The target is a DNA binding/transcriptional regulator.

Target sequence: MEVCFLIKSNLPILMAKCRIRTVAELSEKTGISRTTLRTIYYGKGKGVQYQTLLVLCRFFKVGIGEILECELENKSA

Starting minibinder: SSDEEDEKKFKKIGLKHGSKLAKELEKGKPSKEKIREIVADFSKEVPDVLGKHQKLVDDLLDAVDNYMIIGSESPKSAAKKAKKFIKKVKG

This is the structural model for those sequences.
């Protein structure tokens, strides 16, 4: 009955699609702090403000589910 | 809380994570997963006490990002920057 959930960050993928090479560059373009962006980029964040997600959604023109995905850790190859 | 309390917290947080980064980056084969964890934890803990230390933290973590993300920084060069960060945090 133990189900492991993971939050997967697609920020690296979105940055690559938009040719944004570094967290520092994204920070300059969005006004979001580097430290906040790093917690999202490296997938280790325990929380993110809704306002931060809205800024990213507007910048990348995507929905919140395209930035963060909830995945069941389980996988048969 | 006071500026003195924030400086004490920053020093503790900075030495903790800066030391972990330097140690891992100096390995013959650094673990990118472990570096990811250290950067994420540091980035989560530091905003409460960042204050005037923004540039110091950014100089270190931009170098680590350059190693981790685009490969323009060697792990040894990033380790040197982590050691420089530690020295500056100590005073």
């Amino acid at each position: 009955m133990e189900v492991c959930f993971l939050i997967k960050s697609n920020l690296p993928i979105l940055m690559a699609k938009c040719r944004i090479r570094t967290v520092a560059e994204l920070s300059e373009k969005t006004g979001i702090s580097r430290t906040t962006l790093r917690t999202i980029y490296y997938g280790k964040g325990k929380g993110v403000q809704y306002q931060t997600l809205l800024v990213l959604c507007r910048f990348f023109k995507v929905g919140i589910g395209e930035i963060l995905e909830c995945e069941l850790e389980n996988k048969s190859a | 809380s006071s500026d003195e309390e924030d400086e004490k917290k920053f020093k503790k947080i900075g030495l903790k994570h800066g030391s972990k980064l330097a140690k891992e980056l100096e390995k013959g084969k650094p673990s990118k997963e472990k570096i990811r964890e250290i950067v994420a934890d540091f980035s989560k803990e530091v905003p409460d006490v960042l204050g005037k230390h923004q540039k110091l933290v950014d100089d270190l973590l931009d170098a680590v990002d350059n190693y981790m993300i685009i490969g323009s920084e060697s792990p040894k060069s990033a380790a040197k920057k982590a050691k420089k960060f530690i020295k500056k945090v100590k005073g």

All structures and outcomes here are computed predictions, not experimental measurements.

## Trial 1: H17→Q, P47→K

With H17→Q and P47→K in the binder, the complex was predicted to stay about as stable as before. Position 17, in helix 1, made no lasting target contact either way. In helix 2, P47 had only grazed target T35, while lysine rested against T35 and T36. The extra contact brought no evident benefit, and the starting design remained the template.

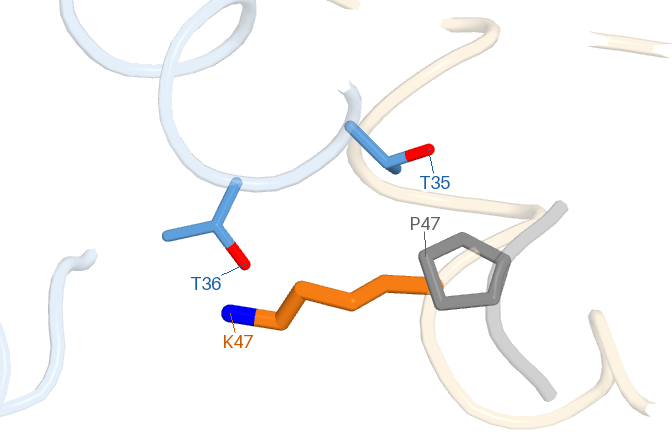
P47→K beside target T35 and T36, with the old side chain gray, the new one orange and target residues blue. Only one of the repeated predictions is pictured each time, with dashes for its possible hydrogen bonds; the discussion ignores those that don't recur across predictions.

## Trial 2: R36→E, S43→F

The R36→E, S43→F variant was predicted to bind far more weakly than the template and had no reliable pose. In the template's helix 2, R36 lay against target Y42, and S43 skimmed target T35, R38 and T39. Phenylalanine may have been too bulky there, though the charge reversal could also be responsible.

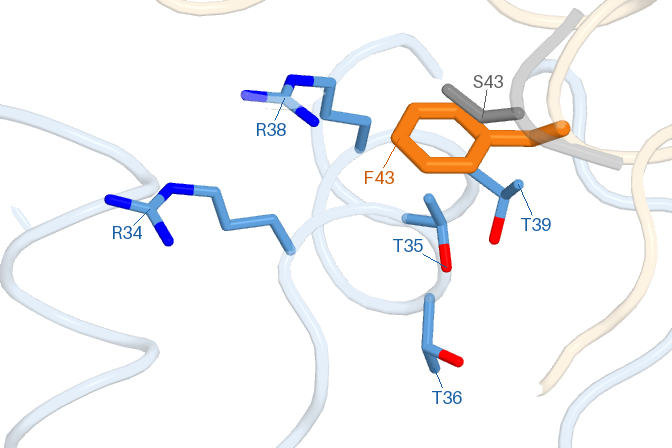
S43→F overlaid on the template's pose, near target T35, R38 and T39.

## Trial 3: R36→P, D62→G

In the computational screen, R36→P with D62→G was predicted to weaken binding greatly, leaving no dependable pose. Binder D62, in helix 3, had formed salt bridges with target R34 and R38, which glycine cannot make. Proline replaced a side chain touching target Y42, and both new residues tend to destabilize helices.

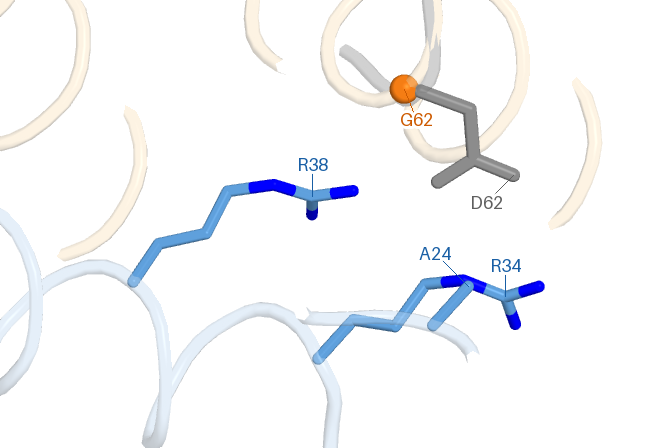
D62→G overlaid on the template's pose, near target R34 and R38.

## Trial 4: P47→L

Once P47→L was introduced, the design became a tighter predicted binder and the new template. Leucine packed against target T35, which proline had hardly reached. Its nonpolar side chain probably suited the threonine's methyl group. Simply removing proline seems an incomplete explanation, since the lysine variant in trial 1 gained nothing.

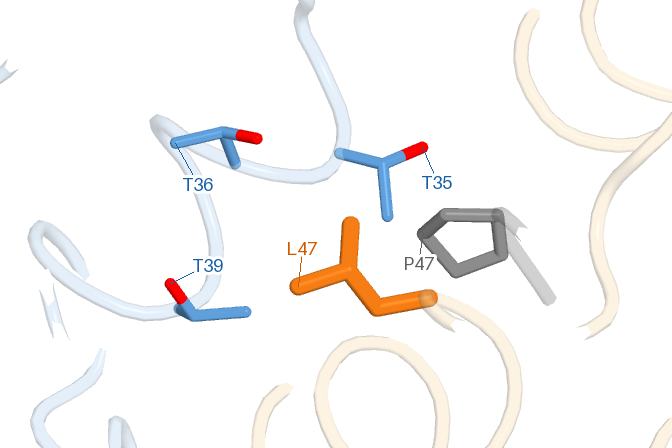
P47→L beside target T35, T36 and T39.

## Trial 5: K44→S, D48→P, D58→N, I69→M

With K44→S, D48→P, D58→N and I69→M, predicted affinity rose, and all four entered the template. Binder K44 had sat close to the like-charged target K46. Serine removed that pairing and hydrogen-bonded to the backbone of the target's own K44.

In helix 3, M69 kept isoleucine's contact with target Y41 and added T22. Binder N58 traded salt bridges to target R34 and R38 for a hydrogen bond to R38, while loop position 48 made no stable contact. Reduced repulsion and wider packing may both have helped, but neither was isolated.

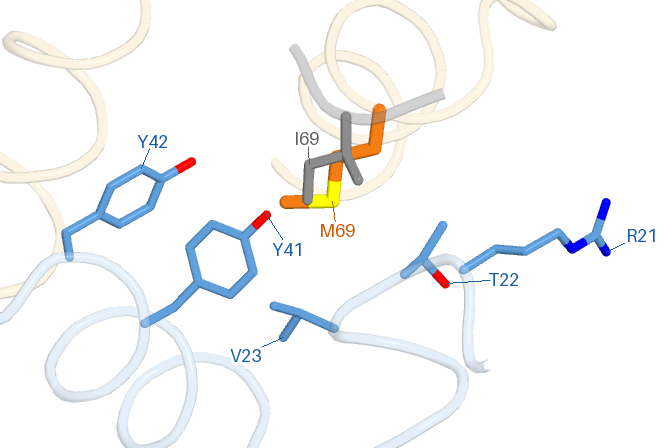
I69→M beside target T22, V23, Y41 and Y42.

## Trial 6: L47→V, N58→H, L61→M, D65→S

Owing to L47→V, N58→H, L61→M and D65→S, the modelled complex weakened sharply and had no trustworthy pose. Binder N58, L61 and D65 had all engaged target R38, so its partners changed together, and serine could not replace the D65 salt bridge. Valine also has less reach toward target T35.

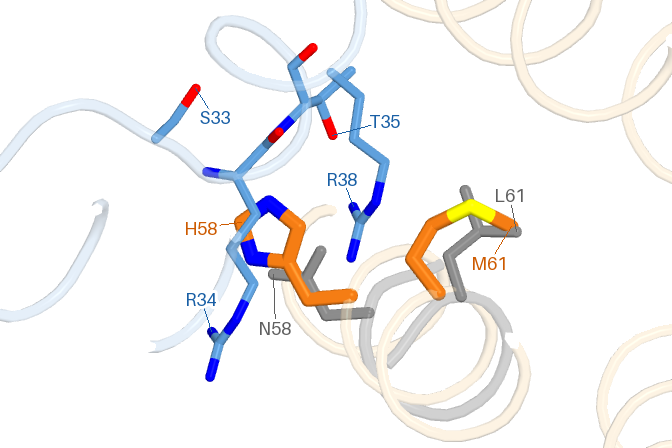
N58→H and L61→M overlaid on the template's pose, near target R34, T35 and R38.

## Trial 7: S43→Q, N58→Y

Against the template, the S43→Q, N58→Y variant was expected to bind much more weakly, and its placement was uncertain. Both replacements enlarged side chains near target R38, to which binder N58 had hydrogen-bonded. Crowding around that arginine is a plausible cause.

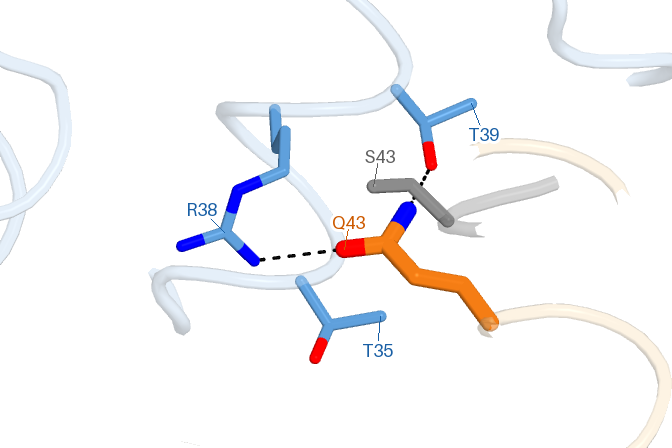
S43→Q beside target T35, R38 and T39.

## Trial 8: L47→N, D62→Y

In the screen, L47→N with D62→Y was predicted to weaken binding severely, and no convincing pose emerged. Asparagine put a polar group where leucine had met target T35. Tyrosine, like glycine earlier, removed the charge paired with target R34 and R38.

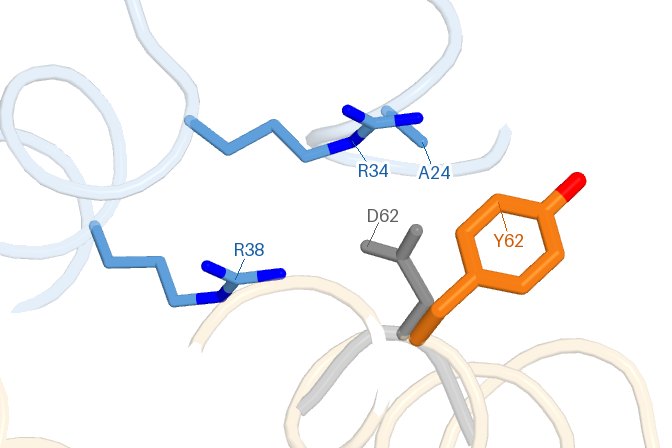
D62→Y overlaid on the template's pose, near target R34 and R38.

## Trial 9: R36→I, N58→M, L61→F, M69→F

Once R36→I, N58→M, L61→F and M69→F were introduced, the design became a far weaker predicted binder that could not be placed reliably. The old side chains had covered target T22, R34, R38, Y41 and Y42. Losing the hydrogen bond to R38, or fitting in two rigid rings, may have outweighed any added hydrophobicity.

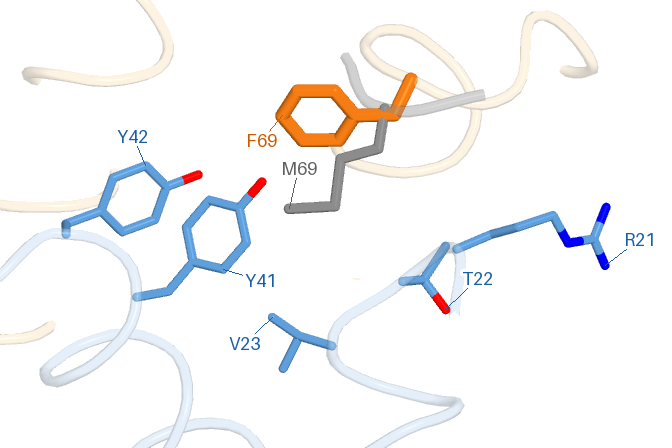
M69→F overlaid on the template's pose, near target T22, Y41 and Y42.

## Trial 10: K8→A, L61→Q

With K8→A and L61→Q, predicted affinity stayed about where it was, so the template was kept. Binder position 8, in helix 1, had no persistent target contact. Glutamine 61 lay against target R38 as leucine had, suggesting that a neutral side chain of similar size could serve.

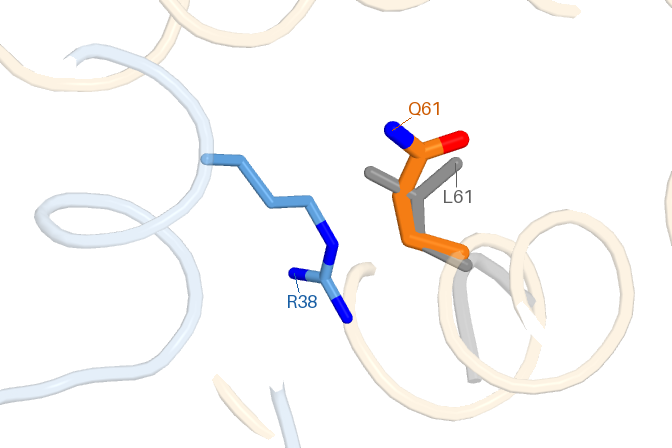
L61→Q beside target R38.

## Trial 11: S44→H, I70→T

Owing to S44→H and I70→T, the modelled complex strengthened, and this variant became the template. Histidine gave up serine's backbone hydrogen bond and packed against target K46, plausibly helped by being mostly uncharged. Binder T70 kept target R21 but lost T22. Elsewhere, binder D65 gained packing with target R38, and binder M68 with target Y42, so part of the benefit may have been indirect.

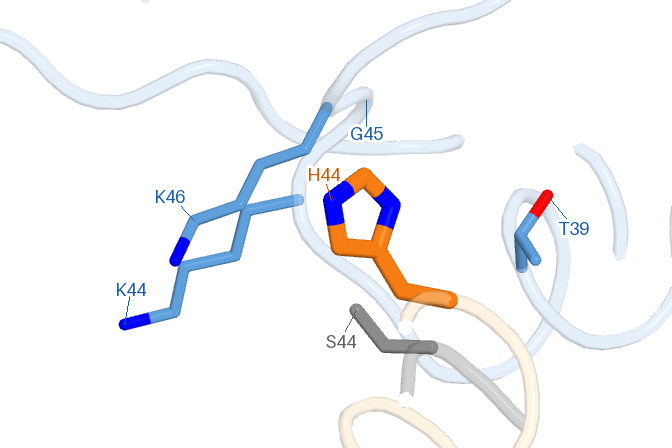
S44→H beside target K44, G45 and K46.

## Trial 12: V39→W, S43→Q, N58→D, D65→R

The V39→W, S43→Q, N58→D, D65→R variant was predicted to bind far more weakly than the template, with no credible pose. Binder D65 had linked two target residues, salt-bridging R38 and hydrogen-bonding Y42. Arginine there would probably repel R38, while tryptophan may have overfilled valine's place against Y42.

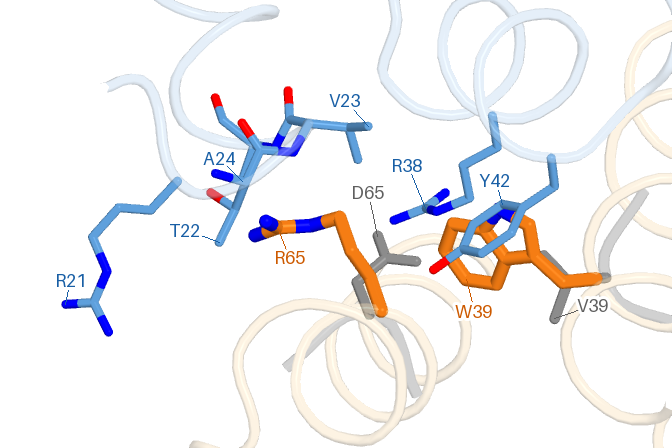
D65→R and V39→W overlaid on the template's pose, near target R38 and Y42.

## Trial 13: R36→I, A40→Y, L47→H, L61→D

In the screen, R36→I, A40→Y, L47→H and L61→D were predicted to weaken binding greatly. Binder I36 still met target Y42, and D61 even gained a salt bridge to target R38. However, binder Y40 lay on target K44 and G45 rather than Y42, and binder V39, H44, H47 and L50 lost their packing. The bulky tyrosine may have levered helix 2 away.

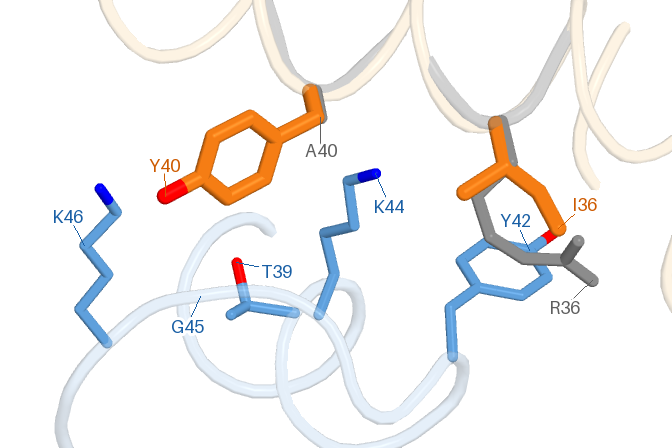
A40→Y and R36→I near target Y42, K44 and G45, with the old binder overlaid on the new pose.

## Trial 14: H44→S, L61→Q

Once H44→S and L61→Q were introduced, the design became a weaker predicted binder. Serine only brushed the target loop around K46, while Q61 still met target R38. Binder D65 lost its packing with that arginine and its hydrogen bond to target Y42, which binder M68 also left. Since L61→Q was tolerated in trial 10, losing histidine is the likelier cause.

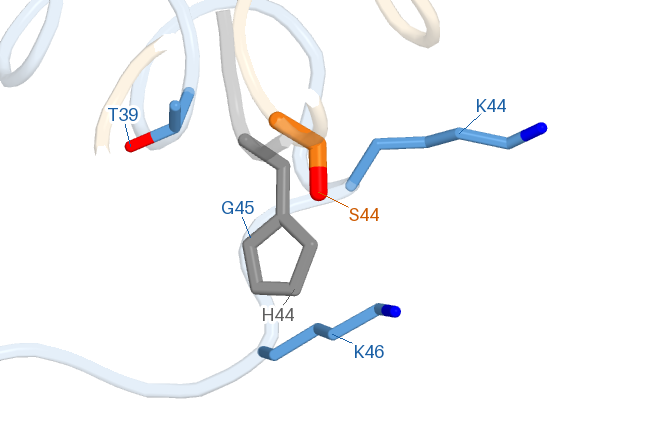
H44→S beside target K44, G45 and K46.

## Trial 15: H44→E, L47→K, N58→D, M69→I

With H44→E, L47→K, N58→D and M69→I, predicted affinity fell. Binder E44 hydrogen-bonded to the target K46 backbone, D58 regained salt bridges to target R34 and R38, and K47 still touched target T35. But where methionine had covered target T22, V23, Y41 and Y42, isoleucine kept only Y41, and binder M68 lost Y42 too. The polar gains apparently did not repay the lost packing.

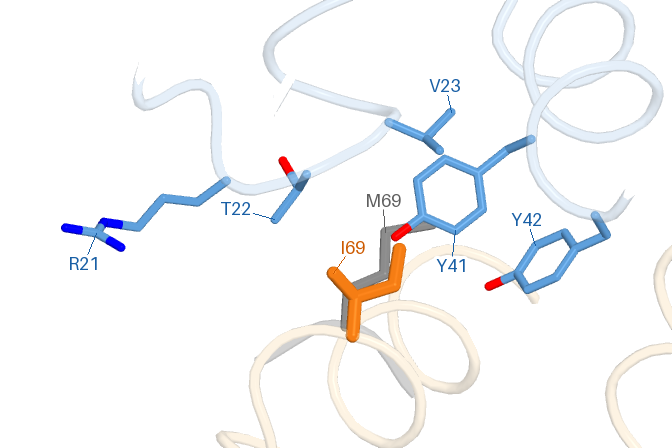
M69→I beside target T22, V23, Y41 and Y42.

## Trial 16: L47→Q

Owing to L47→Q alone, the modelled complex weakened. Glutamine still touched target T35 and added a hydrogen bond to T36, but binder loop residue L50 lost its contact with T35. The two leucines likely formed a nonpolar patch worth more than that bond.

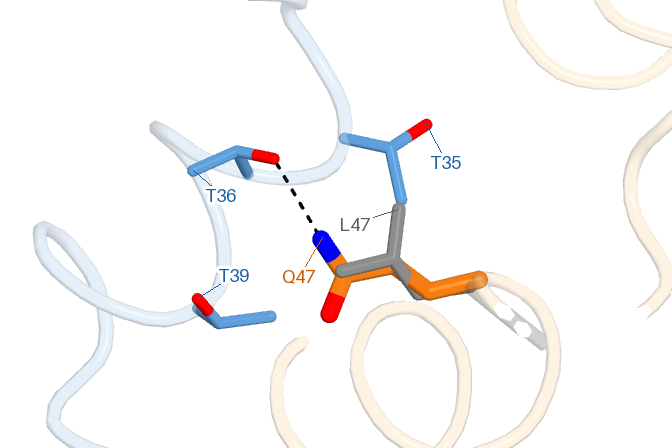
L47→Q beside target T35, T36 and T39.

## Trial 17: L47→F, L50→K, L61→H, D65→T

The L47→F, L50→K, L61→H, D65→T variant was predicted to bind far more weakly than the template, in a different pose. Binder positions 47 and 50 moved from target T35 to around R21, while 61 and 65 left target R38 for the region of A16. Disturbing both anchors probably cost the original arrangement.

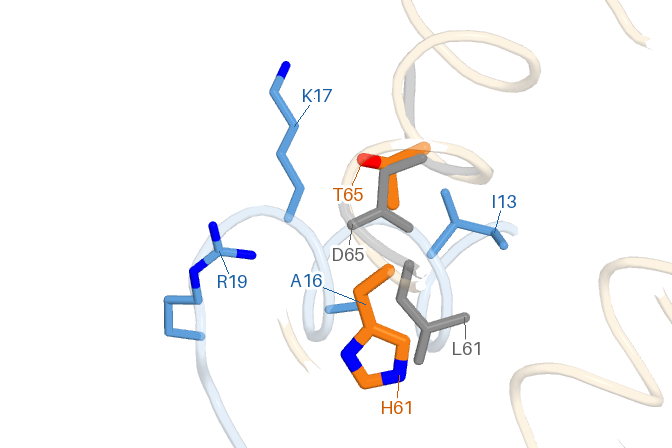
D65→T and L61→H near target I13, A16 and K17, with the old binder overlaid on the new pose.

## What the predictions favor

The best design came from trial 11 and was predicted to bind far better than the start. It carried K44→H, P47→L, D48→P, D58→N, I69→M and I70→T.

Final sequence: SSDEEDEKKFKKIGLKHGSKLAKELEKGKPSKEKIREIVADFSHEVLPVLGKHQKLVNDLLDAVDNYMMTGSESPKSAAKKAKKFIKKVKG

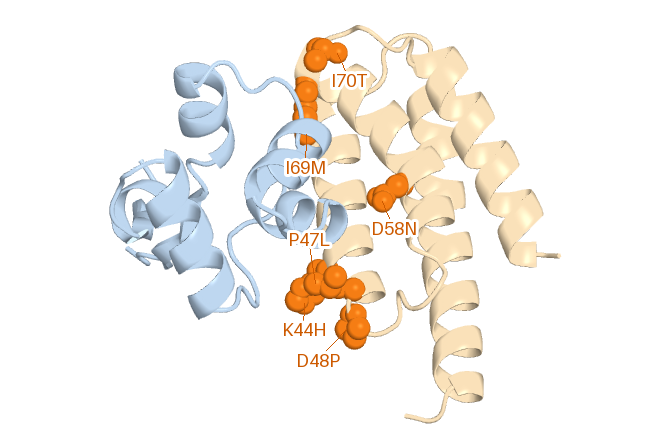
The final complex, with the target pale blue, the binder pale orange and side chains differing from the start as orange spheres.

The predictions favored a binder whose helices 2 and 3 surrounded target R38. That meant aspartates at 62 and 65 for salt bridges, with D62 also reaching target R34, supported by a small S43, a compact polar N58 and a medium-sized neutral residue at 61. These positions only changed alongside others, so their individual importance is inferred.

Around that charged center, packing was favored: leucines at 47 and 50 against target T35, histidine at 44 against target K46, and a flexible methionine at 69 across target T22, V23, Y41 and Y42. Binder R36, V39, A40 and M68 also lined Y42, and T70 touched target R21. Only leucine 47 was supported by single replacements.

The predictions argued against removing either aspartate, adding bulk at 39, 40, 43 or 58, placing positive charge beside target K46, or trading nonpolar packing for an extra hydrogen bond or salt bridge.